The surface that this binder covered ran from a cluster of acidic and aromatic residues, along a helix rich in lysine and arginine, to a largely hydrophobic patch. It belonged to an exonuclease domain-containing protein from Aneurinibacillus, and the binder was a 69-residue miniprotein with three helices.

Target sequence: MKERYMFIDFEFTTFDKKEAPKGFFHEVIEVGMVIIEENEIVDTFSSLVVPVFFPQLGEKCIKLTGITQQDVMEGIEFKAMIDELLAQYIREKTTLVTWGDLDMKGLRRNCREHNIKFPFSVMLEDWLDLSKAYQFYYGHKDTPGLWYALDKYGLAETAQSHRALDDAMATFKVMQMMQKDQWVYTREKPKMQTSIADLMGSQMTLLEKLKQQLS

Starting binder: PRWLDDPDGSDAFRDMRADLDADEELDDDGLTREQKERARVRNALRFLMDALGGITEAEAEAILERYLR

This is the structural model for those sequences.
Amino acid sequence: MKERYMFIDFEFTTFDKKEAPKGFFHEVIEVGMVIIEENEIVDTFSSLVVPVFFPQLGEKCIKLTGITQQDVMEGIEFKAMIDELLAQYIREKTTLVTWGDLDMKGLRRNCREHNIKFPFSVMLEDWLDLSKAYQFYYGHKDTPGLWYALDKYGLAETAQSHRALDDAMATFKVMQMMQKDQWVYTREKPKMQTSIADLMGSQMTLLEKLKQQLS
Amino acid sequence: PRWLDDPDGSDAFRDMRADLDADEELDDDGLTREQKERARVRNALRFLMDALGGITEAEAEAILERYLR
């Protein structure tokens, strides 16, 4: 793994399907970014981002994100957000970390609509979806939510939900706890046999069998 | 977004996922959806291999092949 990590979370516009404007796509309206070098925070960035294609937020979006119409209209422009990300993304040295794949898919769509080049490596060897690693590590059938994962470690201080910087920081905390739990797991793991096999249609995978051999 | 942690958010998450999965076929990056998914899984397994130290690259690739088939 690379020594530099860029944790990113976005918030996006949304509507109920039956209320969505014609031609709707999910616009970025908030970004949170945490830069980690040698397991230490070396920079952070947080901003609202003004939606320009469908500037009126739906009621569901406001409820889910806590972002108000008044505040979002004072956000930075999408291009200014991209410039901030590019300033911190050092190709070949930076591992991009997200919780789930929707952040990257949503960003690609927004770059396309804005006619702006996608800022990260499209070959994606530099991208870690930590939710997928978490799913495999604990043998969940589906990727769990971020705050569910923190709650497992006793770290779920419920901040205001859905703020992007908090989520990016929480993703970093989960990575740290997985690395720490690996130490405890290999020495003190009980007989928990939640299996990746359930995720792949079998009872137990090779990864889980190897973990059971430790000790 | 962590909409999965909010009961009202799970429908929004499912809808957004469906929208973005359908849209992904229009990407001009030279990769299929399956290649992107394979990379996502491979990178996750590589992280587990490095952090756990308990599996080899060959074992991680074997898991990847079973997961994606």

All the structures and effects on binding described here were computed, and none was measured in an experiment. Each mutant was built on the best design so far, called the parent, and compared with it. Edits always refer to the binder, and the residues they touch belong to the target.

The first mutant, D8E/L20F, altered helix 1, where D8 formed a salt bridge with target K63 and L20 lay against L102, K105 and G106. Predicted affinity held about level, and the parent stayed. Glutamate preserved the bridge, while phenylalanine also reached target F12 and H26 in a shifted pose. The extra contacts brought no evident net gain.

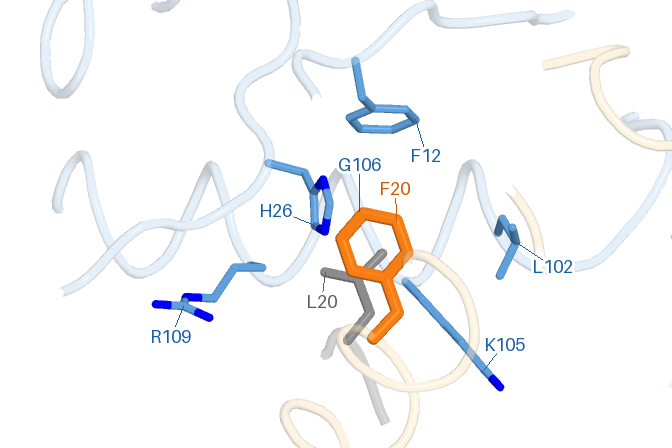
L20F beside target F12, H26, L102, K105 and G106, with the old side chain gray, the new one orange and the target's residues blue. Here and below, any dashes link polar atoms that lie close in one sampled model; the text goes by what most predictions agree on, which may be fewer bonds.

R2M/A51F replaced an arginine that rested on target W147 and H162 and paired with D167, along with a helix 2 alanine whose backbone hydrogen-bonded to Q182. The prediction was essentially unchanged, so neither edit was kept. Methionine only grazed E11, binder D5 lost its hold on G145 and W147, and F51 settled against Q179. Gains and losses may have cancelled.

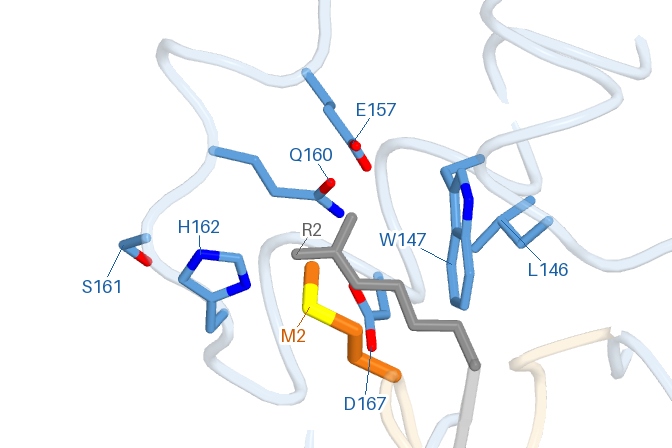
R2M near target W147, H162 and D167.

P1M/L4Q changed the N-terminal loop, where P1 touched target F12 and L4 touched G145. This mutant came out ahead in the prediction and became the parent. The new methionine contacted both F12 and L102, and its backbone hydrogen-bonded to D9 and F10. Q4 stayed against G145 and added a hydrogen bond to the T143 backbone. Unlike proline and leucine, these residues offered a flexible backbone and a polar side chain, which plausibly anchored the loop better, though their contributions could not be separated.

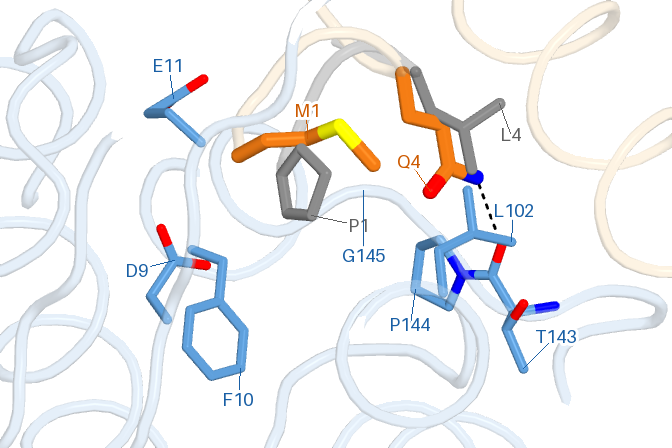
P1M and L4Q among target D9, F10, L102, T143 and G145.

In D27A/D50E, the loop residue D27 had been paired with target R112, while D50 in helix 2 only brushed target M1. Predicted binding scarcely moved, and the parent was retained. Alanine gave up the salt bridge, and E50 found no lasting partner. Binder E24 gained a bridge to R108, which may have compensated on this positively charged face.

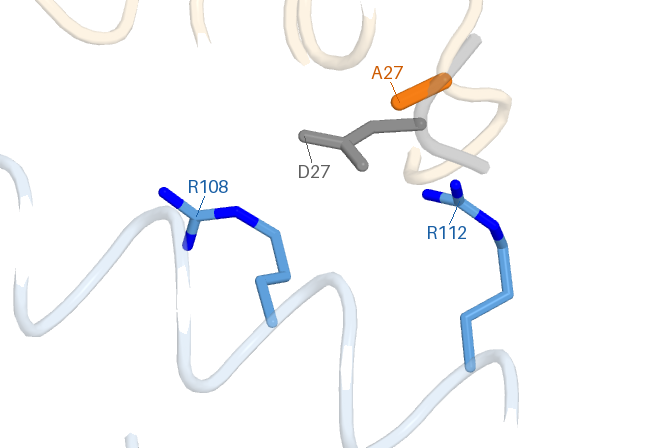
D27A beside target R108 and R112.

R17L/L31M/L48Y touched three regions. R17 bridged to target D101 and lay on L102, close to the like charge of K105; L31 met L124; and L48 nestled against A133, F136 and Y137. The combination was computed to be unfavorable and was dropped. In a shifted pose, L17 kept only L102, M31 met M123, and Y48 left A133 and F136 for contacts with Q182, M192 and I196, retaining Y137. Binder L52 also came away from Y137, M178 and Q179. Tyrosine may have been too bulky here, although the lost salt bridge could also have contributed.

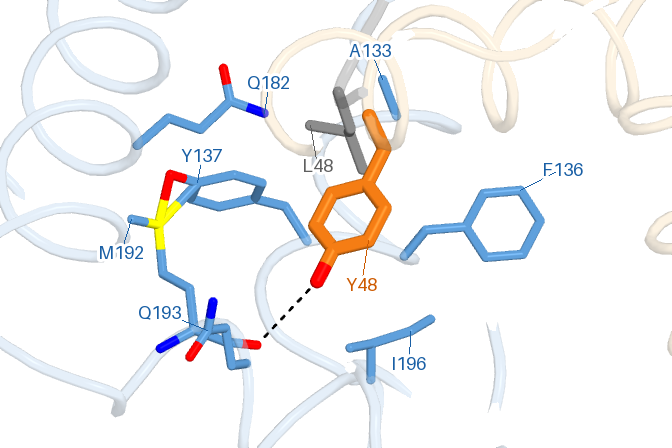
L48Y with target A133, F136, Y137, Q182, M192 and I196.

Next came D21A/A39E/A44P. D21 paired with target K105, A39 touched L124, and A44 sat against K132, A133 and F136. Predicted affinity fell steeply, and the mutant was discarded. No reliable binding pose emerged, so there were no new contacts to interpret. Proline in the middle of helix 2 was a natural suspect because it interrupts helical hydrogen bonding, but the other edits could not be cleared.

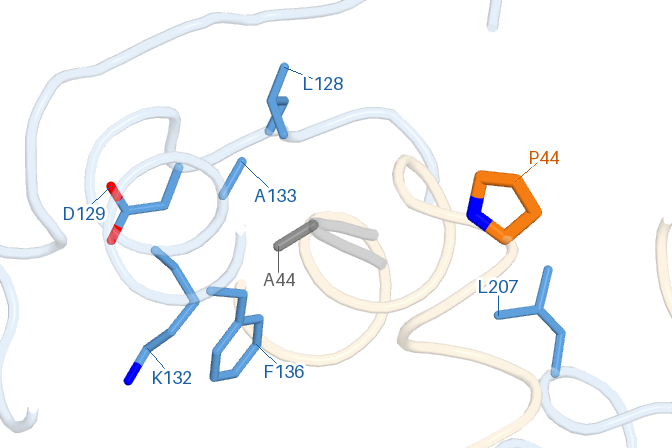
A44P near target K132, A133 and F136, with the mutant laid onto the parent's pose.

R38H/R42W exchanged two helix 2 arginines, of which R38 skimmed target Q213 and R42 leaned on L210. The mutant tied with the parent in the prediction and was not adopted. Neither ring made a persistent contact, suggesting that these positions contributed little to the interface.

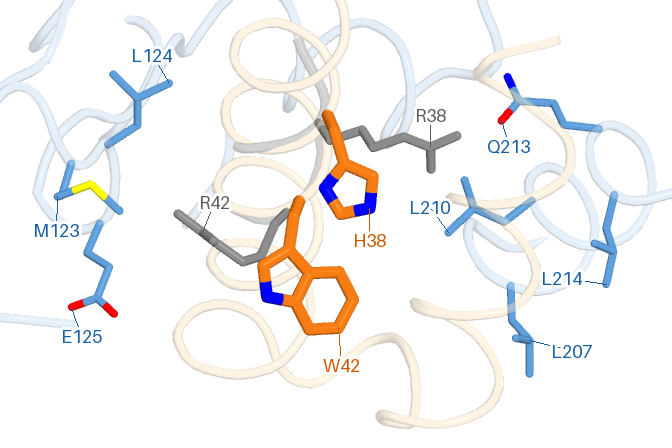
R42W and R38H near target L210, Q213 and L214.

R2Y/Q35M/A44D removed the arginine that met target W147 and D167, a glutamine with no regular partner, and the alanine against K132, A133 and F136. These edits were predicted to weaken binding greatly and were left behind. The pose moved, with Y2 on W147 and H162, M35 on M123, and D44 bridging to K132. Since losing R2 had been tolerated earlier, position 44 seemed the likelier cause. Both proline and aspartate suit a helix poorly, and aspartate also brought charge to a mostly nonpolar contact.

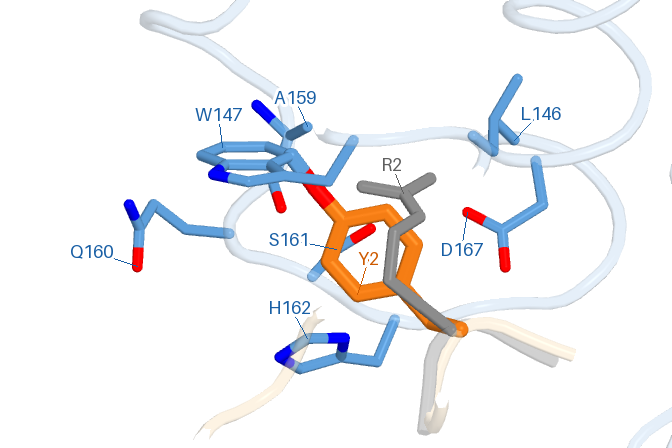
R2Y beside target W147, H162 and D167.

Q35D/A51D/I55V involved residues with little hold on the target: Q35 had no stable contact, A51 grazed target M1, and I55, in the loop after helix 2, grazed Y185. Predicted affinity rose, and all three edits passed into the new parent. D35 still had no partner, but D51 rested against target M1 and K2, and V55 against Y137 and V184. An acid could suit the target's positively charged N-terminus, and the compact valine may have fitted its hydrophobic neighbors better. No mutant separated these effects.

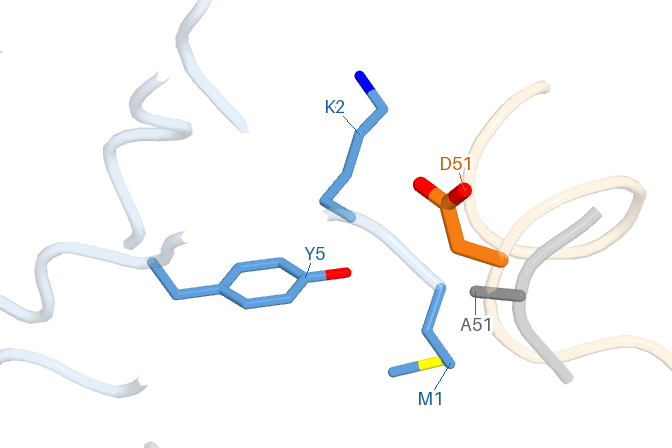
A51D with target M1, K2 and Y5.

N43P/G54A replaced a helix 2 asparagine that hydrogen-bonded to the backbone of target L124 and W127, and a loop glycine in faint contact with V184 and R187. It came out far behind in the prediction and was set aside. P43 held no steady contact, A54 just reached L214, and the binder shifted, losing contacts with R109, V122 and M123. Proline could not reproduce the asparagine's hydrogen bonds and probably distorted the helix, though losing glycine's flexibility might also have mattered.

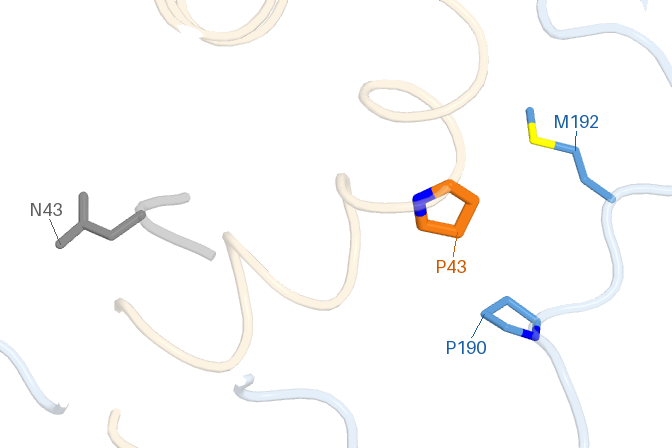
N43P near target P190 and M192, with the parent laid onto the mutant's pose.

D6E/D28E lengthened two acidic loop residues. D6 had only glanced off target L64, and D28 had no consistent contact. The pair was computed to be strongly unfavorable, leaving the parent in place. E6 hydrogen-bonded to H162 and the E28 backbone to K105, but the pose changed and binder W3, D5 and E24 lost contacts with L64, Y148 and K105, respectively. The contacts did not readily explain so large an effect from such conservative edits.

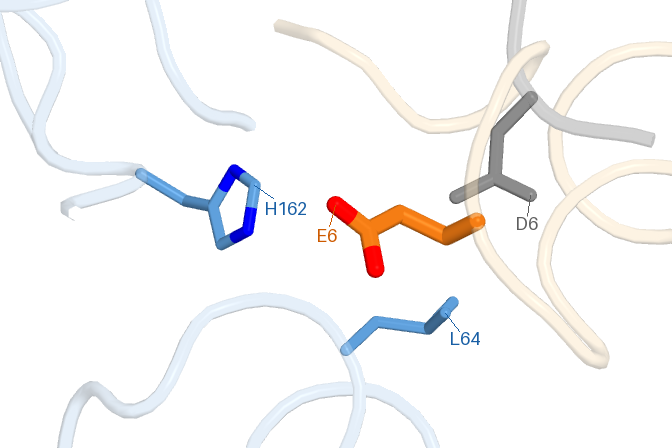
D6E between target L64 and H162.

F13W/N43P/R69Q altered the helix 1 phenylalanine on target L102, the asparagine bonded to L124 and W127, and the free terminal arginine. Predicted affinity dropped sharply, and nothing was carried forward. W13 still lay on L102, while P43 and Q69 had no settled partners. The binder shifted, and its D23 and E24 lost contacts with R109 and K105, hinting that disruption at position 43 spread to helix 1.

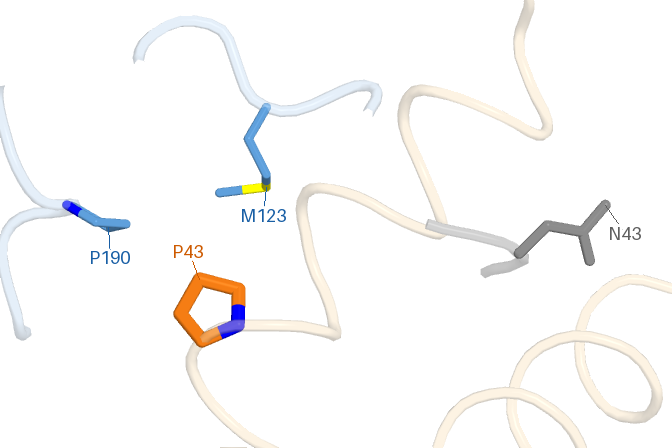
N43P near target M123 and P190, with the parent laid onto the mutant's pose.

E24A/N43P/D50E combined the same asparagine edit with changes to E24, which bridged to target K105, and D50, which lightly touched target M1. Binding was predicted to weaken substantially, so the parent stood. In the altered pose, A24 and E50 had no stable partners, and P43 lay against M192, away from the asparagine's former site. The missing salt bridge may have added to the proline's likely cost.

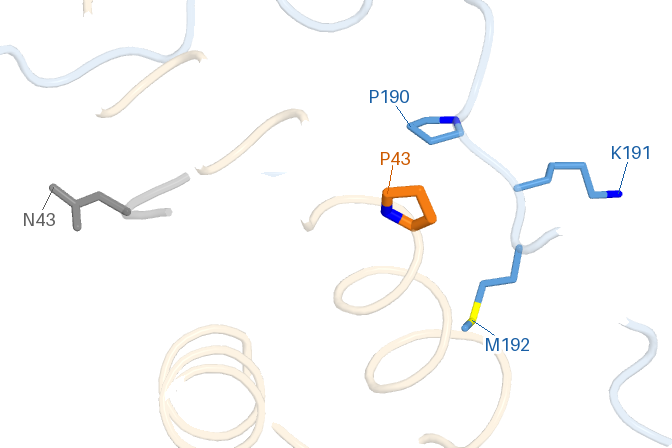
N43P beside target P190, K191 and M192, with the parent laid onto the mutant's pose.

D6E/N43P/D50E changed the two aspartates that skimmed target L64 and M1, plus the asparagine bonded to L124 and W127. The mutant finished well behind in the prediction and was not kept. The pose shifted, E6 met H162, E50 lacked a partner, and P43 merely brushed P190, K191 and M192. Every mutant carrying N43P had fared badly, which implicated the proline, but it never appeared alone, and D6E had also featured in a large predicted loss without it.

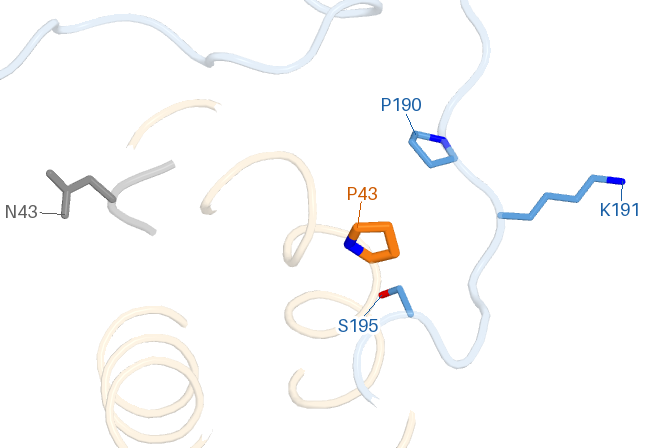
N43P near target P190, K191 and S195, with the parent laid onto the mutant's pose.

R14E/D50E reversed the charge of a helix 1 residue with no regular contact and lengthened the aspartate that grazed target M1. The computed effect was negligible, and the parent remained. Neither glutamate engaged the target steadily, suggesting that D50E had been a bystander in the earlier losses.

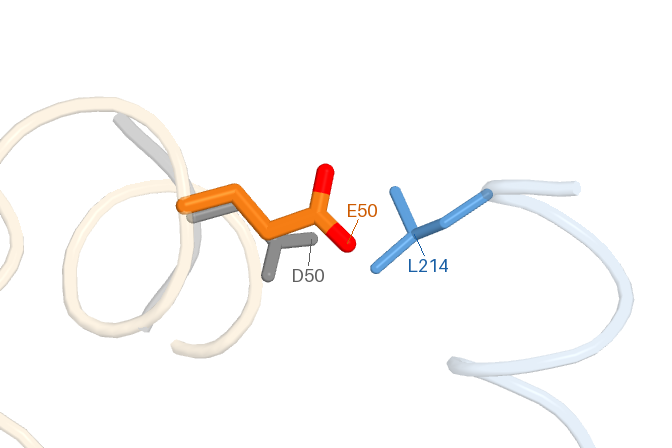
D50E with target L214.

The best design overall was therefore P1M/L4Q/Q35D/A51D/I55V. It came out far ahead of the starting binder in the prediction, and its interface was modelled with confidence.

Final binder: MRWQDDPDGSDAFRDMRADLDADEELDDDGLTREDKERARVRNALRFLMDDLGGVTEAEAEAILERYLR

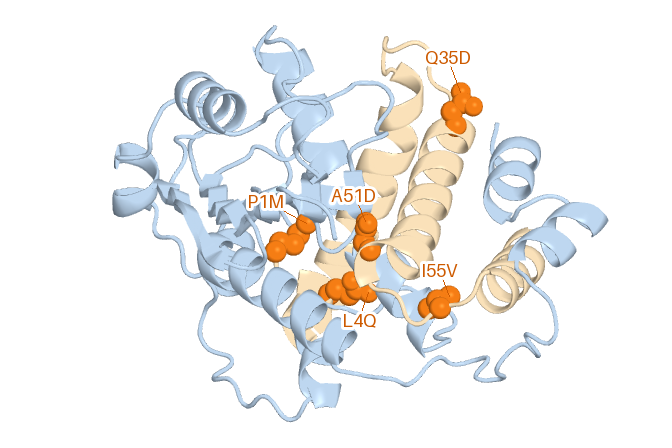
The whole final complex, with the target pale blue, the binder pale orange and side chains that differ from the start shown as orange spheres.

Taken together, the predictions favored an intact binder helix 2, with asparagine at 43 bonding to the target backbone, a small alanine at 44, and leucine at 48 against target A133 and Y137. Binder R40, paired with target D101 and D129, and F47, against L128, L130 and M175, also sat at this core but were never edited. At the N-terminus, they favored methionine at 1 with glutamine at 4, combining nonpolar contact with hydrogen bonds to the target backbone. Farther along, they favored aspartate at 51 by the target's N-terminus and valine at 55 by Y137 and V184, which arrived together with D35.

Acidic binder residues complemented target K105, R108, R109 and R112, although the bridge from D27 appeared dispensable, and positions 14, 38, 42 and 50 tolerated the replacements tried. The predictions argued most strongly against proline within helix 2 and aspartate at 44, and also against lengthening D6 and D28 together or combining Y48 with L17 and M31. Each of these warnings rested on edits made in combination.